The target is an anti-sigma factor antagonist from Cytophagales, or possibly one domain of that protein. Its binding site is a mostly helical surface where a hydrophobic patch lies beside a more polar stretch.

Target sequence: MEVKFTEEEKNYIISIDGDLDASSSIKLDKVLAKAIGENRNPILVDCNCLDYISSPGIGVFTSHLQECESRNINLILYGMNDKVLKVFRILGLDEIIPITTTKDEAKSRAK

The starting design is a 65-residue helical minibinder: MSKRERILEIFRRVFREIFGEDPDEDDEDLAPAGYYLVRDADDDEEIERTLREFVEGMKELRENA

Structure prediction before any mutation:
Amino acid sequence: MEVKFTEEEKNYIISIDGDLDASSSIKLDKVLAKAIGENRNPILVDCNCLDYISSPGIGVFTSHLQECESRNINLILYGMNDKVLKVFRILGLDEIIPITTTKDEAKSRAK
Amino acid sequence: MSKRERILEIFRRVFREIFGEDPDEDDEDLAPAGYYLVRDADDDEEIERTLREFVEGMKELRENA
């Protein structure tokens, strides 16, 4: 599993390639925590290459929600395949984490 | 006790009712999401109902893993 980041104008984009399991979630957690600590806003998470997500992987996103809210940071996920999206929907997380189909939608939602 | 502590106690009780065991470390990683879903709710019936749906979702995911 690879985690990369890029900047496009004001958008901080974290790209995930592979599976988010207990061990690989540590890498994502470090990158996300750093971006939040630097007050990057918006933070867009590119999930187009995210193949699988486990409970620890979901936990990375949910554990940072309160801090994002207190810092007024827009955390938005985009590009999930149907399998991963179903996981978020079953847990009702699509009600508390913005999820869009495309990068352009995510940028628009971040405004 | 604080609202957060009460919500977490409800989460753990509901978890045990649905799974028949206490949450482990990975299960506890999802508790903040449950808290966030109900943090603005005012009554315990609504909190418990929402957390029960959340934990049932957790069980569905485990069974489909």
């Amino acid at each position: 599993m690879e985690v990369k980041f890029t900047e496009e104008e004001k958008n901080y984009i974290i790209s995930i390639d592979g599976d988010l399991d207990a061990s690989s979630s540590i890498k994502l957690d470090k990158v996300l925590a750093k971006a939040i600590g630097e007050n990057r806003n918006p933070i867009l998470v590119d999930c187009n290459c995210l193949d699988y997500i486990s409970s620890p992987g979901i936990g990375v996103f949910t554990s940072h929600l309160q801090e994002c809210e207190s810092r007024n940071i827009n955390l938005i996920l985009y590009g999930m395949n149907d399998k991963v999206l179903k996981v978020f929907r079953i847990l009702g997380l699509d009600e508390i984490i913005p999820i869009t189909t495309t990068k352009d939608e995510a940028k628009s939602r971040a405004k | 006790m604080s609202k957060r502590e009460r919500i977490l106690e409800i989460f753990r009780r509901v978890f045990r009712e649905i799974f028949g065991e206490d949450p482990d470390e990975d299960d506890e990683d999802l508790a903040p999401a449950g808290y966030y879903l109900v943090r603005d709710a005012d009554d315990d019936e609504e909190i418990e109902r929402t957390l029960r749906e959340f934990v049932e979702g957790m069980k569905e995911l485990r069974e489909n893993a």

The target's V87, I90, L91, L93 and I96 form the hydrophobic patch, while its helix from S55 to E69 supplies polar groups such as T62, S63 and Q66. The binder meets them with its second and third helices. Each step makes one or two swaps in the baseline, the best design so far. All structures and outcomes here come from computational prediction, and none is measured.

The first step swaps E to I at position 60, in the binder's third helix, where the glutamate rests against the target's I90. Predicted affinity holds about level, and the baseline stays. Isoleucine touches the same residue, so extra hydrophobicity here seems to add little.

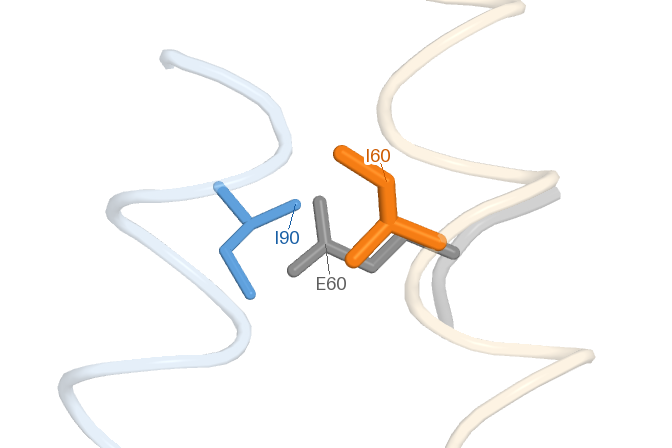
E to I at position 60 beside the target's I90, with the old side chain gray, the new one orange and target residues blue. Dashes in these pictures mark polar contacts in a single prediction; the text counts only contacts that most of the models share.

In the same helix, G to F at position 57 replaces a residue that only grazes the target's I90 and L91. The modelled interface deteriorates sharply. No reliable binding arrangement emerges, perhaps because the helix lies too close to the target to admit a ring.

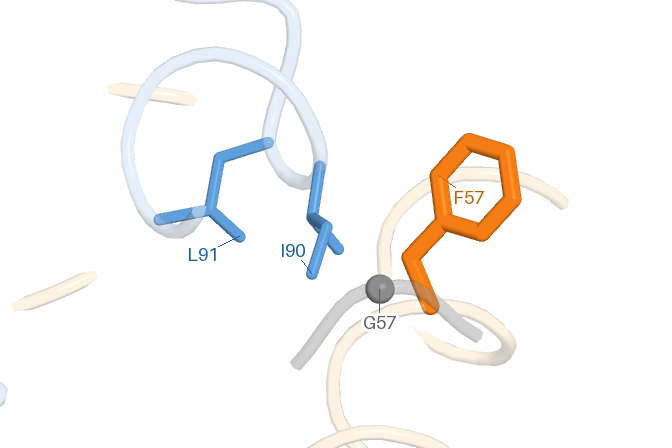
G to F at position 57, with the target's I90 and L91.

The next step pairs L to M at position 30 with L to Q at position 61. The binder's L30, in the second helix, contacts the target's S55 and I58, and its L61 covers the target's V87, I90 and L91. Predicted affinity falls. M30 keeps its partners and adds the target's L91, but Q61 retains only V87, and the binder's E60 loses I90. A polar amide on the hydrophobic patch is a plausible cause, though the two effects cannot be separated.

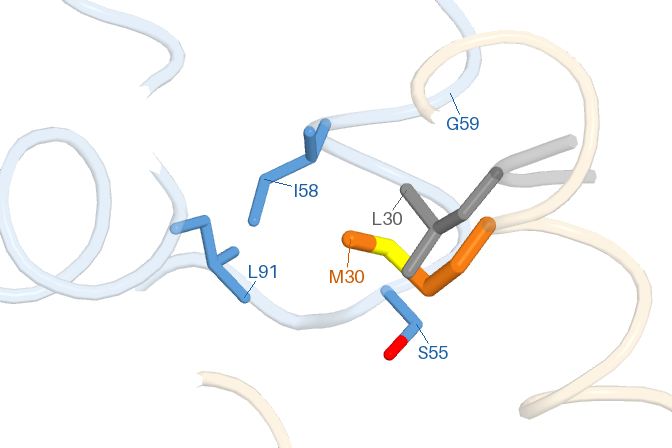
L to M at position 30, with the target's S55, I58, G59 and L91.

R to H at position 4 alters a first-helix residue with no consistent target contact. The modelled interface is essentially unchanged, so arginine stays. Histidine finds no steady partner either, which probably explains the indifference.

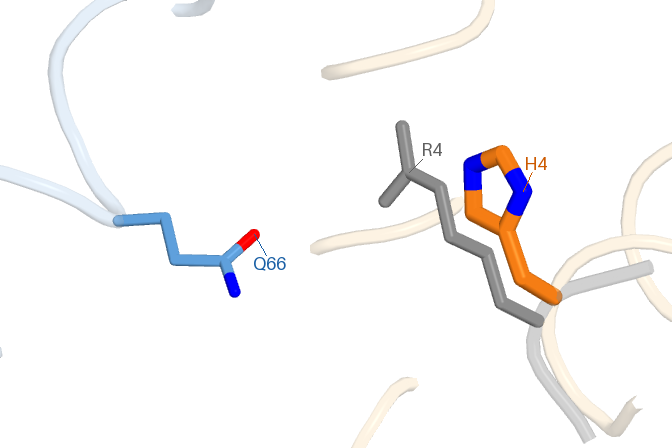
R to H at position 4, with the target's Q66.

In the second helix comes Y to M at position 36. The tyrosine lies against the target's L65, Q66 and I96 and hydrogen bonds to its E69. Predicted affinity rises, and M36 enters the baseline. Methionine keeps only the L65 and Q66 contacts, so the contacts alone do not explain the gain. A flexible side chain may simply settle here more easily than a rigid ring.

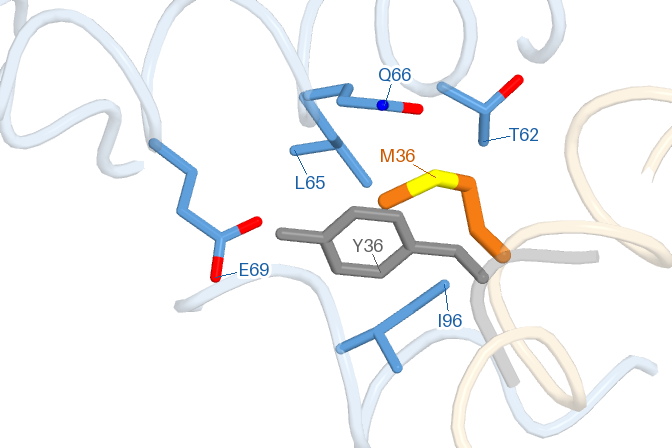
Y to M at position 36, with the target's T62, L65, Q66, E69 and I96.

D to T at position 26 changes a residue early in the second helix that brushes the target's S55 and P56. Predicted affinity hardly moves, and the swap is not kept. Threonine skims S55, which the binder's D29 now also contacts, apparently a minor adjustment at the rim.

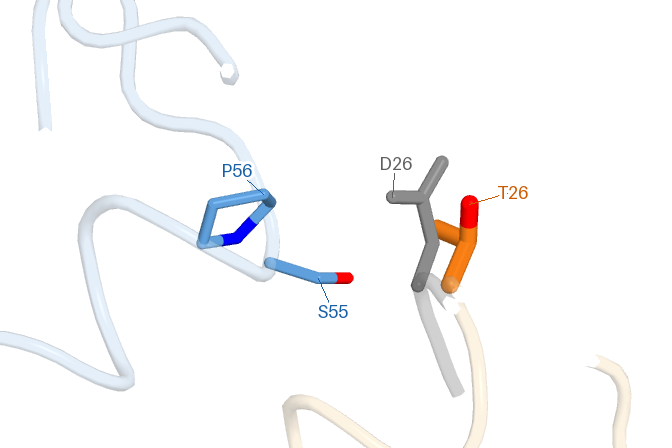
D to T at position 26, near the target's S55 and P56.

With L to Y at position 61, the swap again involves the leucine covering the target's V87, I90 and L91. Predicted affinity falls steeply. The binder can no longer be placed with confidence. Together with the glutamine variant, this suggests that the patch suits a nonpolar side chain of moderate size.

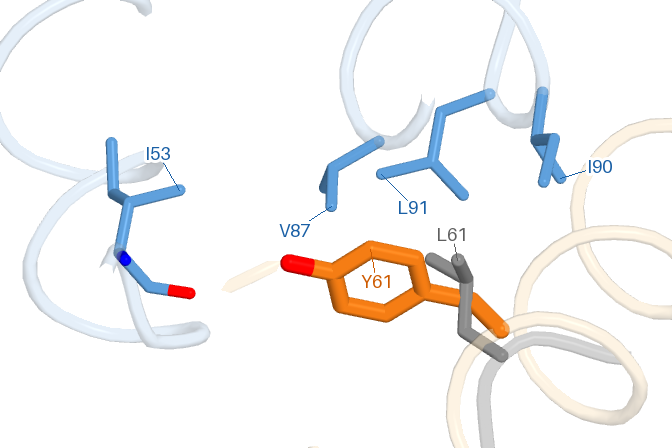
L to Y at position 61, laid onto the baseline's pose, with the target's I53, V87, I90 and L91.

A to G at position 33 removes a second-helix methyl group that sits against the target's T62 and L93. The modelled interface improves, and G33 joins M36 in the baseline. Glycine only lightly touches the target's T62, L93 and I96, but the binder's D26 gains a backbone hydrogen bond with the target's S55, and the binder's F54 reaches L93. Although glycine usually costs helix stability, here it may let the surfaces sit closer.

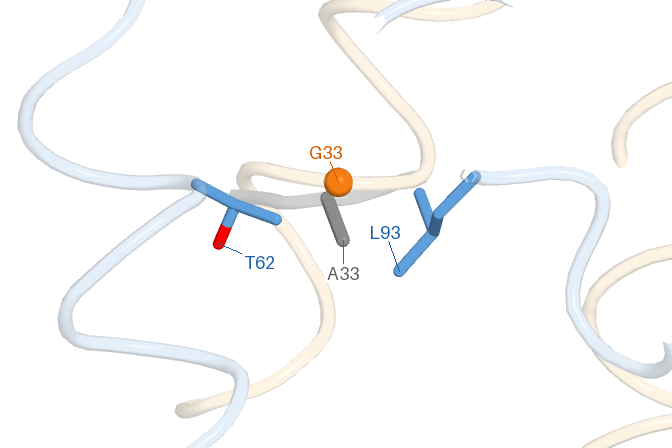
A to G at position 33, with the target's T62 and L93.

Two swaps follow together, G to N at position 33 and Y to Q at position 35. The glycine has those light contacts, and the nearby tyrosine just reaches the target's Q66. There is a large fall in predicted affinity, with no dependable pose. Crowding at position 33 would fit the previous step, but losing the tyrosine could also matter.

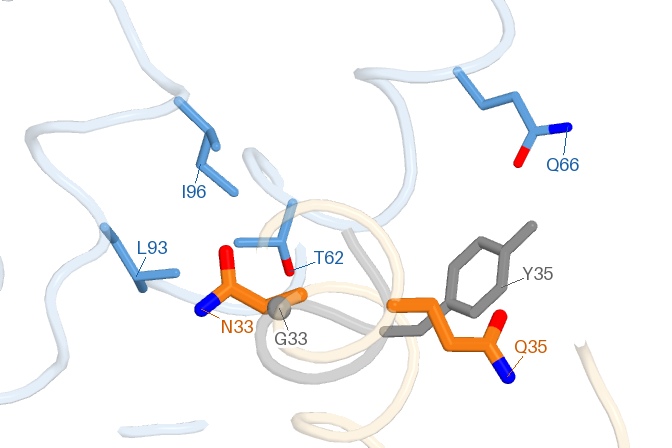
G to N at position 33 and Y to Q at position 35, laid onto the baseline's pose, with the target's T62, Q66, L93 and I96.

T to K at position 50 concerns a third-helix residue that makes no lasting contact with the target. The modelled interface fares about the same, and threonine remains. Lysine has no steady contact either. Elsewhere the binder's L37 gains the target's G92 while the binder's F54 loses the target's L93, shifts that seem to matter little overall.

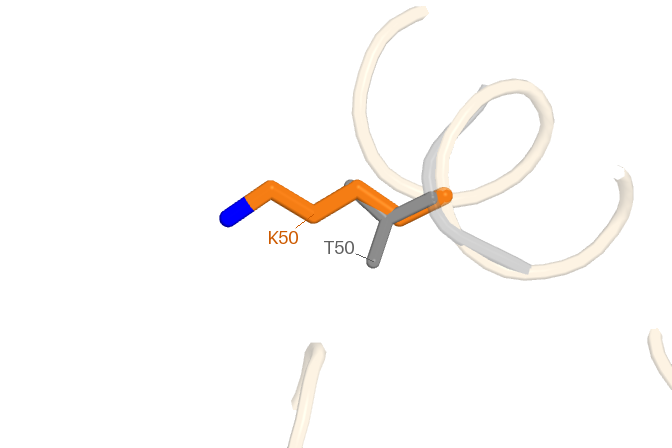
T to K at position 50, with no target residue near enough to draw.

L to I at position 30 exchanges the leucine on the target's S55 and I58 for its isomer. The modelled interface deteriorates badly. Isoleucine keeps S55 but trades I58 for the target's L91, and the binder's F54 comes off the target's L93. Shape is the likely issue: isoleucine branches next to the backbone, unlike leucine and methionine, which both reach I58.

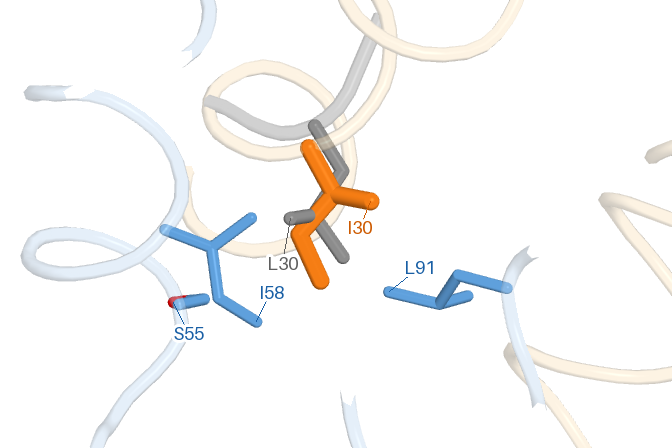
L to I at position 30, with the target's S55, I58 and L91.

Nearby, P to R at position 32 replaces a proline in glancing contact with the target's T62. Predicted affinity falls a long way. Arginine lies against the target's S63, and contacts shift along the helix. Some appear, such as the binder's M36 with the target's I96, but the binder's D26 loses its hydrogen bond and its L37 leaves the target's L93. The long side chain, or the loss of proline's backbone constraint, may seat the helix less well.

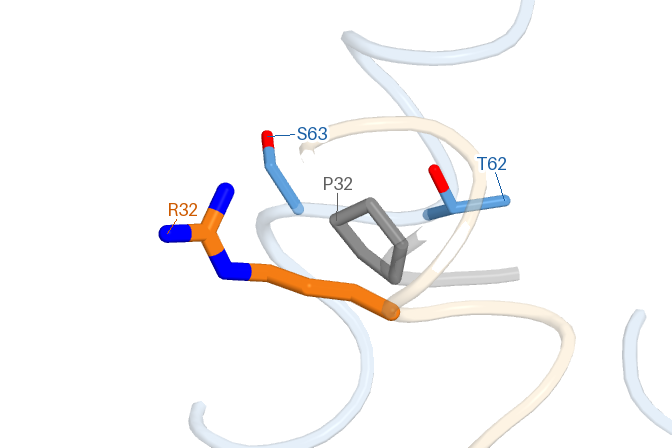
P to R at position 32, with the target's T62 and S63.

D to E at position 26 lengthens the residue that now shares a backbone hydrogen bond with the target's S55. Predicted affinity is about as before, so the baseline stands. Glutamate gives up that bond and leans on the target's P56. As with threonine, this rim position appears tolerant.

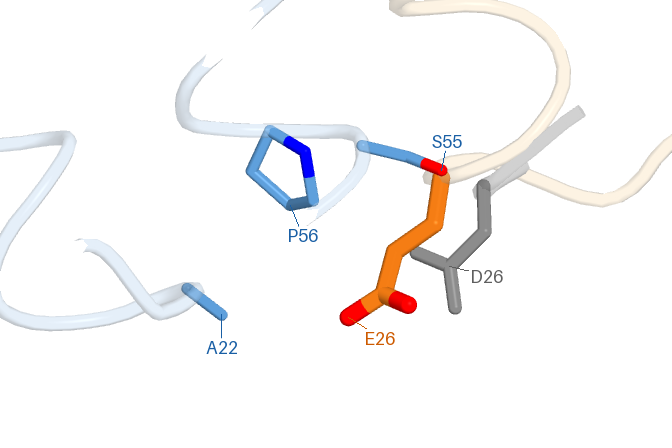
D to E at position 26, with the target's A22, S55 and P56.

Another step combines G to Y at position 33 with F to W at position 54. The glycine skims the target's T62, L93 and I96, and the phenylalanine, in the third helix, presses on its L91 and L93. The modelled interface deteriorates severely, leaving no trustworthy pose. Both swaps add bulk where space is probably tight, and either could be responsible.

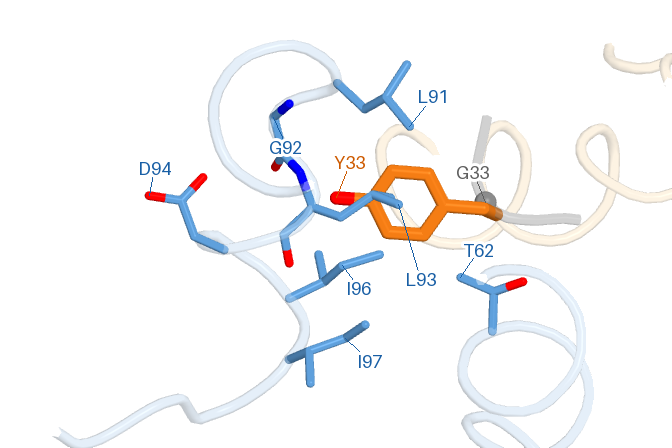
G to Y at position 33, laid onto the baseline's pose, with target residues including T62, L91, L93 and I96.

In the loop after the second helix, R to W at position 39 replaces an arginine that forms a salt bridge with the target's E69. Predicted affinity falls heavily. The binder adopts a different pose, with tryptophan against the target's D21 and Y52. The charge pair may help fix the binder's orientation, or the exposed ring may favor another surface.

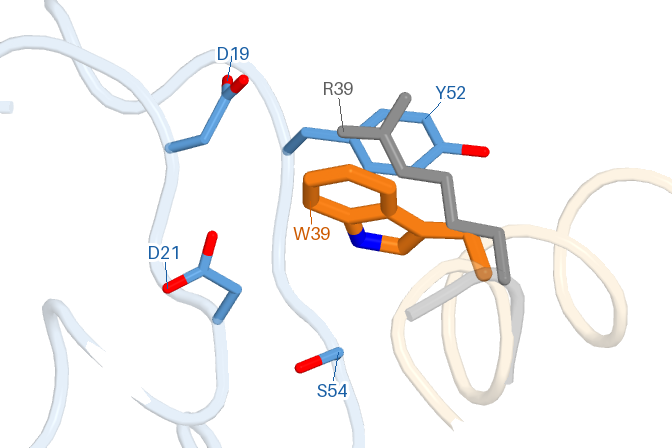
R to W at position 39, with the old binder laid onto the new pose beside the target's D19, D21, Y52 and S54.

L to G at position 37 removes a second-helix side chain that rests on the target's L93 and I96. The result is a large deterioration of the modelled interface, and the binder's placement becomes uncertain. Whereas glycine at position 33 costs only a methyl group, here it likely leaves a hydrophobic gap and loosens the helix.

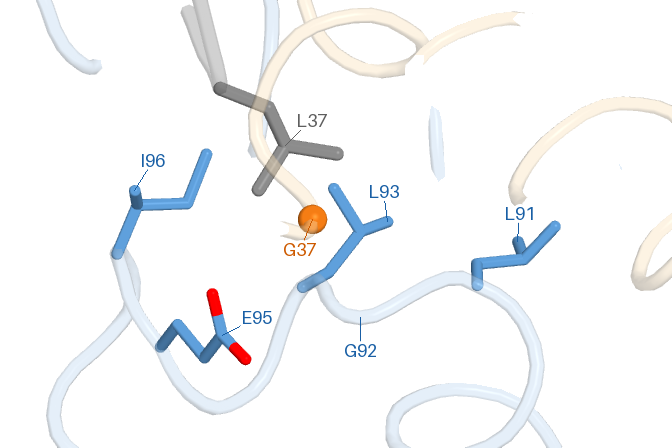
L to G at position 37, laid onto the baseline's pose, with the target's L91, G92, L93, E95 and I96.

D to N at position 29 comes together with A to Q at position 65. The aspartate, in the second helix, touches the target's S55 and P56, while the alanine at the binder's C terminus has no regular partner. Predicted affinity rises, and both swaps enter the baseline. N29 contacts the target's G59 and S63 and makes a backbone hydrogen bond with its T62. The binder's Q65 lies against the target's Y52 and S54 and hydrogen bonds to the backbone of I53 and S55.

Elsewhere, the binder's R4 now touches and hydrogen bonds to the target's Q66, which the binder's M36 releases. The binder's D26 trades its hydrogen bond for contact with the target's P56, and the binder's L37 leaves the target's L93. The new polar contacts plausibly outweigh the losses, but neither swap can be credited alone.

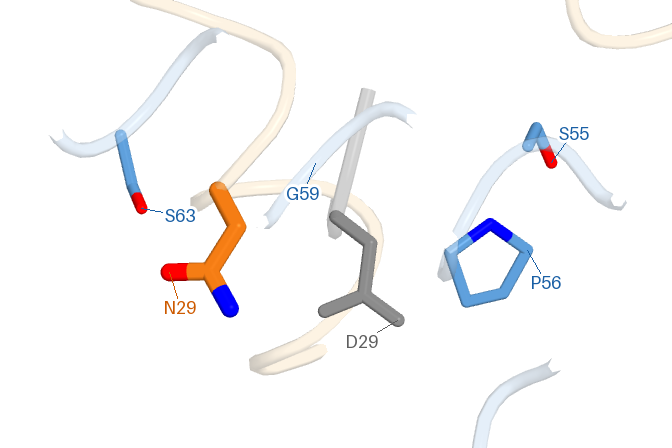
D to N at position 29, with the target's S55, P56, G59 and S63.

The best design overall carries N29, G33, M36 and Q65. Its interface is confidently modelled, and its predicted affinity is far above that of the starting design.

Final sequence: MSKRERILEIFRRVFREIFGEDPDEDDENLAPGGYMLVRDADDDEEIERTLREFVEGMKELRENQ

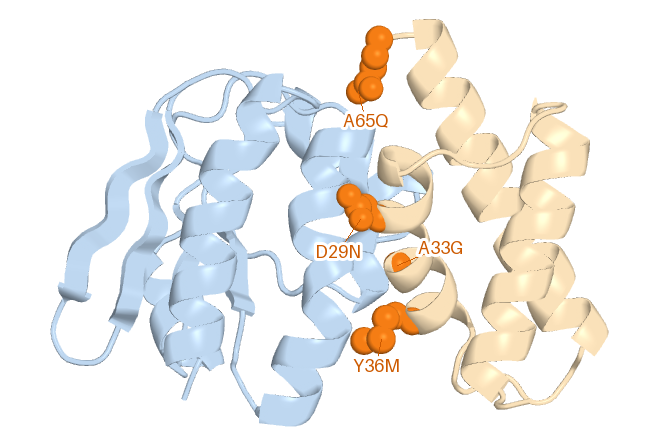
The whole final complex, with the target pale blue, the binder pale orange and side chains that differ from the start as orange spheres.

Against this target, the predictions favor well-fitted nonpolar side chains at the center of the interface. The binder's L61 covers the target's V87, I90 and L91, with the binder's F54, M58 and L37 filling out the patch through L93 and I96. Leucine at binder position 30 suits the target's I58, and methionine is preferred to tyrosine at position 36, beside the target's L65. Binder positions 33 and 57 appear to need minimal bulk, with glycine the best residue tried at each.

Around that center, the predictions favor polar partners: the binder's R39 for the target's E69 and, as a pair, the binder's N29 near the target's T62 and the binder's Q65 along the target's I53 to S55 backbone. Binder positions 26, 50 and 60 tolerate the swaps tried, as does position 4 before it gains its contact. The predictions argue against large rings at binder positions 39, 57 and 61, isoleucine at 30, arginine in place of P32 and glycine in place of L37. Less certainly, because the evidence comes from paired swaps, they also disfavor added bulk at 33 or 54 and a polar amide at 61.